The target was a bacterial DUF6869 domain-containing protein.

Target sequence: MNEMDWQSLIDAWIAGTDAGPNSLEYEKNWWAIKKVMDWTFQNNHDLLWQFILRTYQRELTDRTLDVLAAGPLEDLISKYGSIYIDRIEILAKKDECFNYLLGGVWQNTASDDIWVRVLQLRREVW

Starting minibinder sequence: MLSDKELSRLARILAAYAYYKEYKRKTGKDATPEQIEEFLDSPEGQDYFIQFKVLLKKIVRELRR

Every structure described here, and every gain or loss reported, is a computational estimate rather than a measurement.

The first candidate, Asp47Tyr + Gln51Tyr, was disfavored by the calculation relative to the starting design, which remained the parent. In binder helix 3, Asp47 had hydrogen-bonded to target Tyr26, and Gln51 to target Arg63. The tyrosines lost both bonds, although Tyr47 found one to target Thr17. The pose shifted and binder Lys5 lost its salt bridge to target Asp112, suggesting that the rings did not fit the original arrangement.

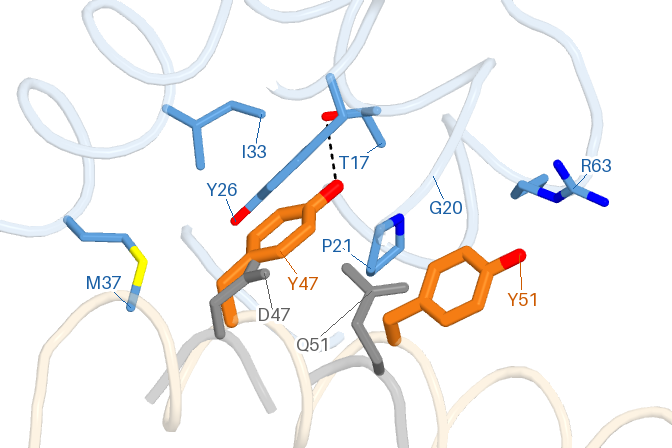
Asp47Tyr + Gln51Tyr near target Thr17, Pro21, Tyr26 and Arg63, with old side chains in gray, new ones in orange and target residues in blue. These views use one predicted model apiece and draw its polar contacts as dashes; some don't hold up in repeat predictions, and the text doesn't count them.

Pro43His was favored and became the parent. In helix 3, the proline had packed against target Trp30, Lys34 and Phe41. Histidine kept these contacts, extended them to target Met37 and Asp38, and hydrogen-bonded to Asp38. A ring that can both pack and donate a hydrogen bond probably suited this mixed aromatic and charged patch.

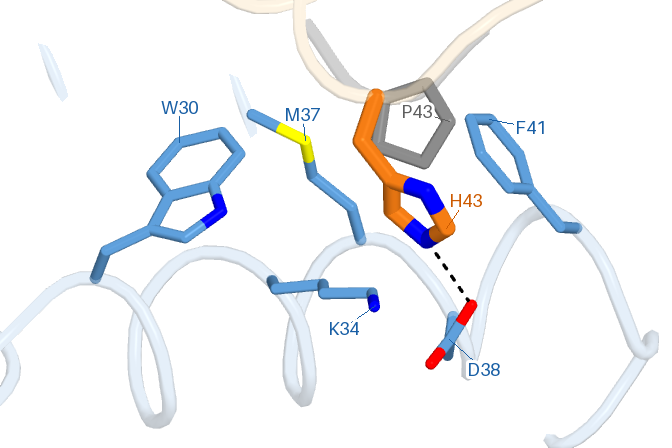
Pro43His with target Trp30, Lys34, Met37, Asp38 and Phe41.

With Ser8Lys + Gln51Met, the calculation turned strongly against the design. In helix 1, Lys8 hydrogen-bonded to target Asn108, where serine had packed. Met51 reached target Val67 but could not replace the glutamine's hydrogen bond to target Arg63. Binder Arg61 also lost its salt bridge to target Asp66, so lost polar pairings may have outweighed the gains.

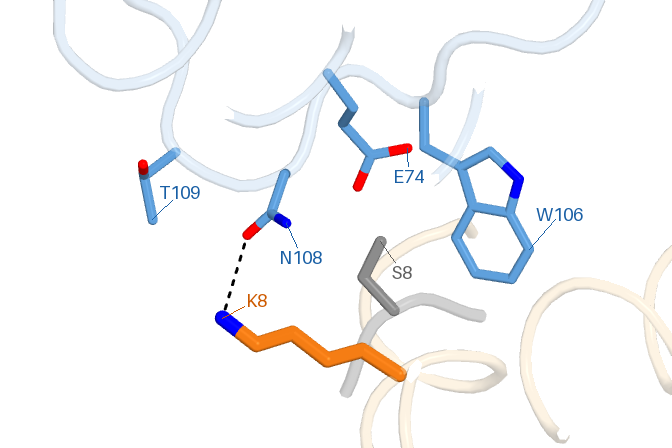
Ser8Lys near target Trp106 and Asn108.

Asp4Thr + Gln51Glu was favored by the calculation, and both edits were carried forward. Thr4 retained the aspartate's packing on target Trp106 and added a hydrogen bond to the backbone of target Gln107. Glu51 stayed against target Pro21 and turned the hydrogen bond with target Arg63 into a salt bridge. Either change could explain the gain.

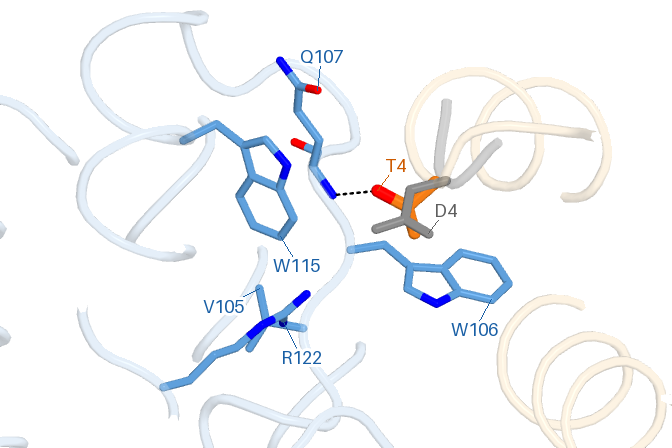
Asp4Thr beside target Trp106 and Gln107.

Lys5Leu + Leu7Ala, both in helix 1, proved strongly disfavored. Lys5 had lain against target Gln107 and paired with target Asp112, whereas leucine only grazed the surface. Ala7 still touched target Trp106, but with a smaller side chain. The lost salt bridge and reduced hydrophobic cover were both plausible costs.

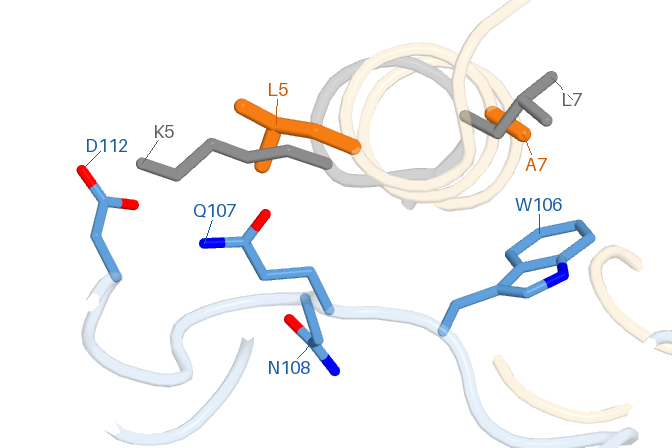
Lys5Leu + Leu7Ala with target Trp106, Gln107, Asn108 and Asp112.

For Ser42Arg + Arg61Lys, the result was also strongly unfavorable. In the parent, the loop residue Ser42 only brushed target Phe41, while Arg61 in helix 3 paired with target Asp66 and packed on target Trp126. The candidate had no reliable predicted placement, so its contacts could not explain the decline.

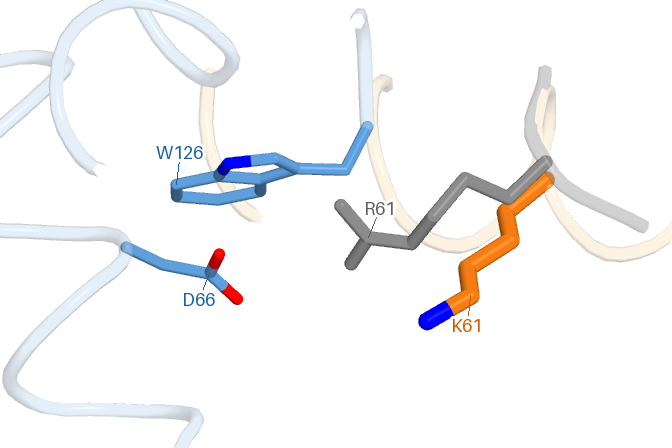
Arg61Lys with target Asp66 and Trp126.

His43Ile + Arg61Lys was heavily disfavored by the calculation. Isoleucine packed on the same target residues as histidine but could not hydrogen-bond to target Asp38. Lys61 kept the positive charge, yet held neither target Asp66 nor Trp126, possibly because it lacks arginine's reach and flat guanidinium group.

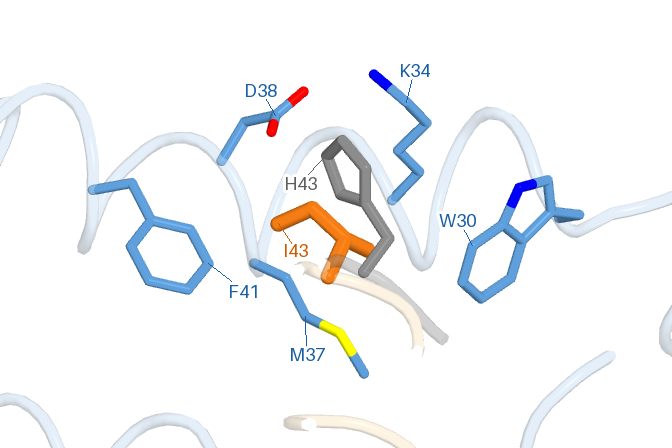
His43Ile among target Trp30, Lys34, Met37, Asp38 and Phe41.

Asp47Glu + Lys57Glu was strongly disfavored, and no dependable pose emerged. The parent's Asp47 had bonded to target Tyr26, while its Lys57 packed on target Trp106 and bonded to the backbone of target Gly104. Glutamate cannot donate that backbone bond and might be repelled by nearby target Asp66, although this remained conjecture.

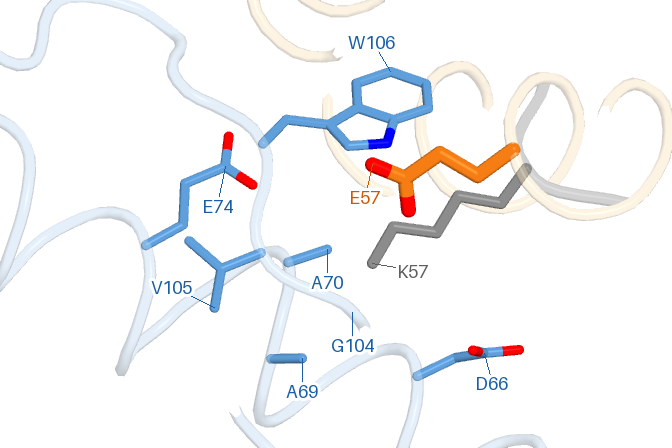
Lys57Glu, overlaid on the parent's pose, near target Asp66, Gly104 and Trp106.

The helix 1 pair Thr4Ser + Ser8His was disfavored by a wide margin. Both new residues kept their packing, on target Trp106 and Asn108 respectively. However, the hydrogen bonds from Thr4 and Ser8 to the target backbone at Gln107 and Asn108 disappeared, which may have loosened the helix against this loop.

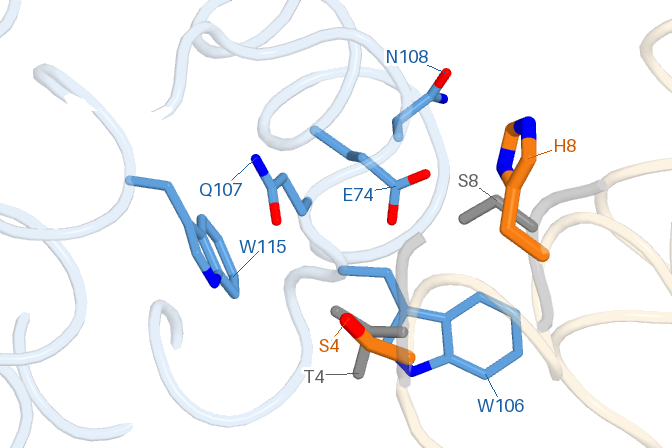
Thr4Ser + Ser8His beside target Trp106, Gln107 and Asn108.

Leu7Pro + Leu56Phe was disfavored, although both new residues packed on target Trp106 as the leucines had. Binder Thr4 lost its packing on that ring and now bonded to target Gln107 through its own backbone. Proline may have distorted helix 1, but its effect was not isolated.

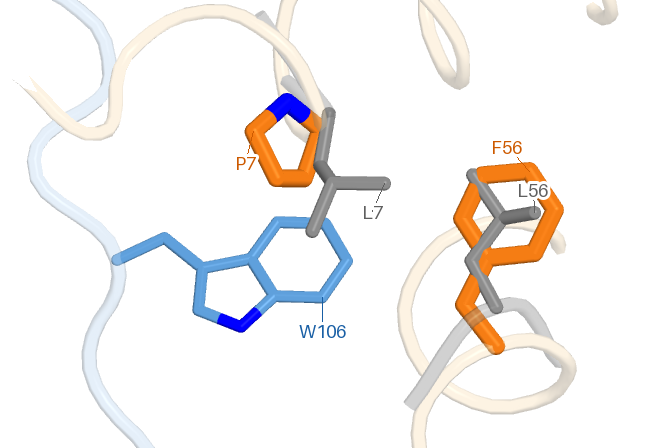
Leu7Pro + Leu56Phe against target Trp106.

Enlarging two helix 3 residues with Phe49Trp + Leu56Phe gave another disfavored candidate. Trp49 packed on target Asn108, which phenylalanine had only skimmed, and Phe56 stayed on target Trp106. Contacts were also gained elsewhere, so the interface offered no clear explanation for the decline.

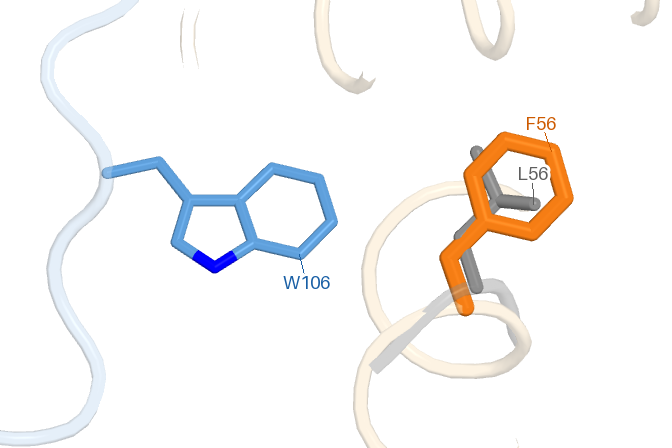
Leu56Phe next to target Trp106.

Tested alone, Lys57Ala was disfavored by the calculation. Alanine lost the hydrogen bond to the backbone of target Gly104 and scarcely reached target Trp106. This single edit suggested that the lysine contributed through its long aliphatic stem, its terminal amine, or both.

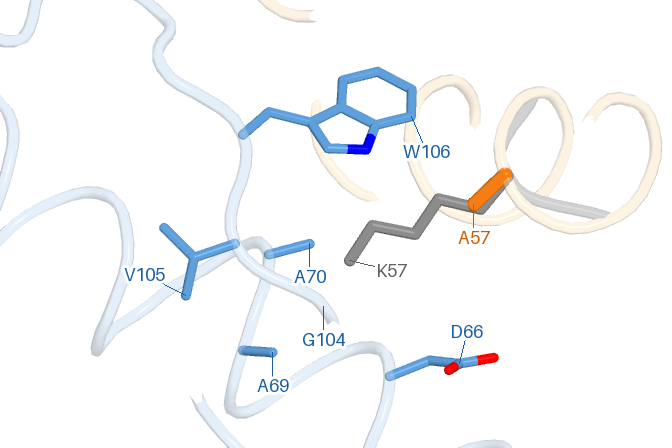
Lys57Ala near target Asp66, Gly104 and Trp106.

Ser8His + Phe49Gln came out strongly disfavored. His8 hydrogen-bonded to target Asn108, but serine's bond to that residue's backbone was gone, and Gln49 made no consistent target contact. Binder Lys53 also lost its bond to the backbone of target Ala70. Since Phe49 had hardly touched the target, any cost of replacing it may have been indirect.

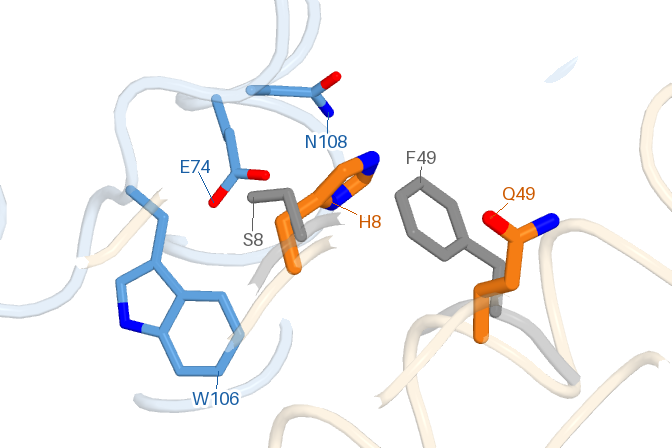
Ser8His + Phe49Gln near target Glu74, Trp106 and Asn108.

In the case of Lys57His + Arg64Ala, the design was again sharply disfavored. His57 packed on target Trp106 and Trp126 and bonded to the backbone of Trp126 instead of Gly104. Ala64 gave up the arginine's faint contact with target Val125 and Trp126. The histidine's new contacts apparently did not compensate for losing the two long, positive side chains.

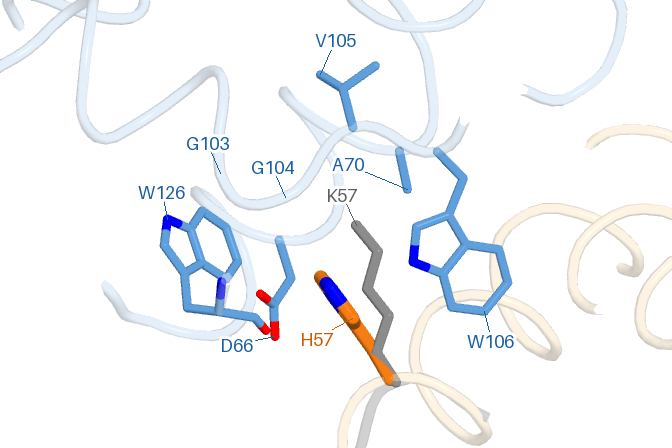
Lys57His with target Gly104, Trp106 and Trp126.

Ser8Ala + Gln46His was favored and became the parent. His46 kept the glutamine's packing on target Met37 and Phe41 and added a hydrogen bond to target Asp75. Ala8 still packed on target Asn108, so serine's backbone hydrogen bond was evidently dispensable in this combination. The new bond to Asp75 and alanine's helix propensity may each have helped.

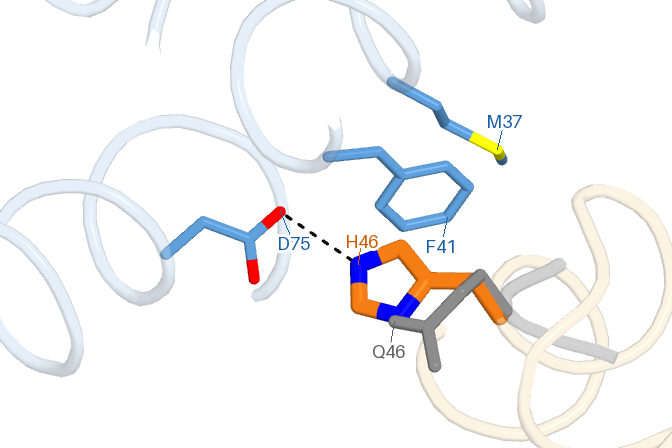
Gln46His with target Met37, Phe41 and Asp75.

Against this parent, Thr4Ala + Phe49Tyr was strongly disfavored. Ala4 remained on target Trp106 but lacked a hydroxyl for the backbone of target Gln107. Tyr49 hydrogen-bonded to target Asn108, where phenylalanine had packed. Binder Lys57, which in this parent paired with target Asp66, yielded that salt bridge to binder Arg61. As with Ser4, losing the threonine's bond was a possible cause.

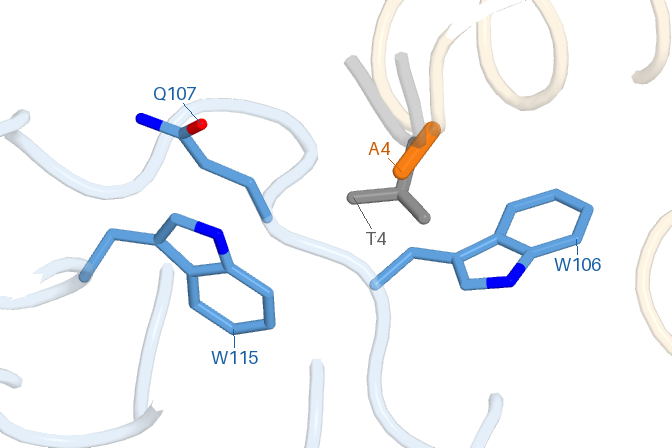
Thr4Ala beside target Trp106 and Gln107.

The single edit Ala8Leu was disfavored by the calculation. Leucine added packing on target Trp106 to the contact with Asn108, but binder Thr4 lost its bond to target Gln107 and binder Lys5 its salt bridge to target Asp112. Together with the lysine and histidine candidates, this suggested that position 8 had little room for bulk.

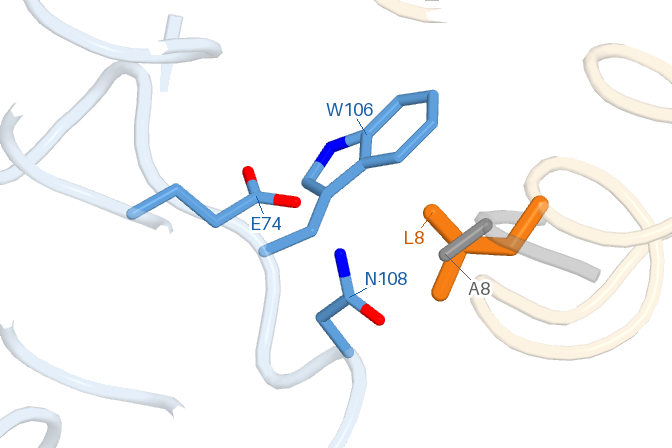
Ala8Leu near target Glu74, Trp106 and Asn108.

His43Glu + Phe49Asp was likewise disfavored. Glu43 formed a salt bridge with target Lys34, but left target Met37 and placed a negative charge near target Asp38, the histidine's former hydrogen-bond partner. Asp49 no longer held target Asn108, and binder Lys57 lost its pairing with target Asp66. Charge repulsion and lost packing may have offset the new salt bridge.

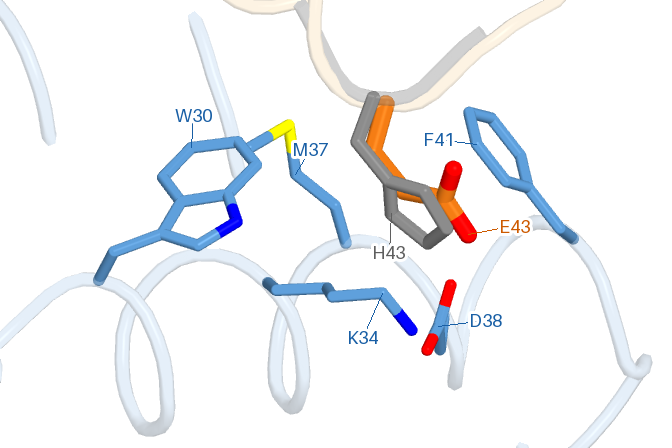
His43Glu with target Trp30, Lys34, Met37, Asp38 and Phe41.

The best design overall carried Asp4Thr + Ser8Ala + Pro43His + Gln46His + Gln51Glu. The calculation strongly favored it over the starting design, and its interface was predicted with confidence.

Final sequence: MLSTKELARLARILAAYAYYKEYKRKTGKDATPEQIEEFLDSHEGHDYFIEFKVLLKKIVRELRR

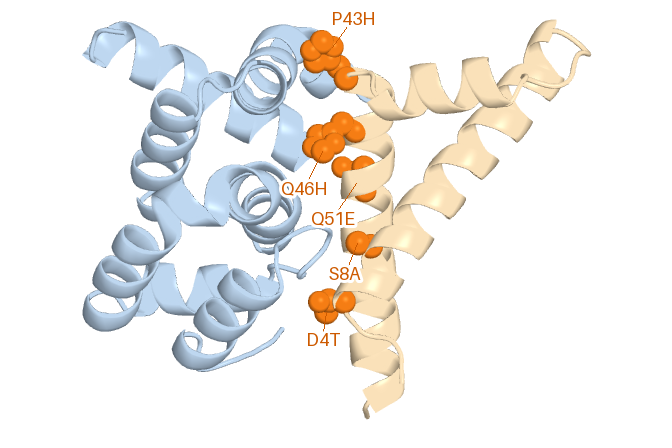
The final complex, with the target in pale blue, the binder in pale orange and side chains that differ from the start as orange spheres.

The predictions favored a binder whose helix 3 combined packing with well-matched polar groups. His43 and His46 lay against target Met37 and Phe41 while bonding to target Asp38 and Asp75, respectively. Acidic side chains suited binder positions 47 and 51, facing target Tyr26 and Arg63. Binder Lys53 and Lys57 paired with target Glu74 and Asp66 and bonded to the target backbone, with Ile50 and Val54 supplying nonpolar packing nearby. Around the target's Trp106 loop, the preferred binder kept threonine at 4 for a backbone hydrogen bond, lysine at 5 for target Asp112, leucines at 7 and 56, a small residue at 8 and phenylalanine at 49.

The calculations argued against bulk at binder position 8 and against shortening Lys57. Less certainly, because these edits came in pairs, they also discouraged proline at 7, tyrosines at 47 and 51, isoleucine or glutamate at 43, and lysine at 61. Added contacts were generally not favored when they displaced existing hydrogen bonds or salt bridges.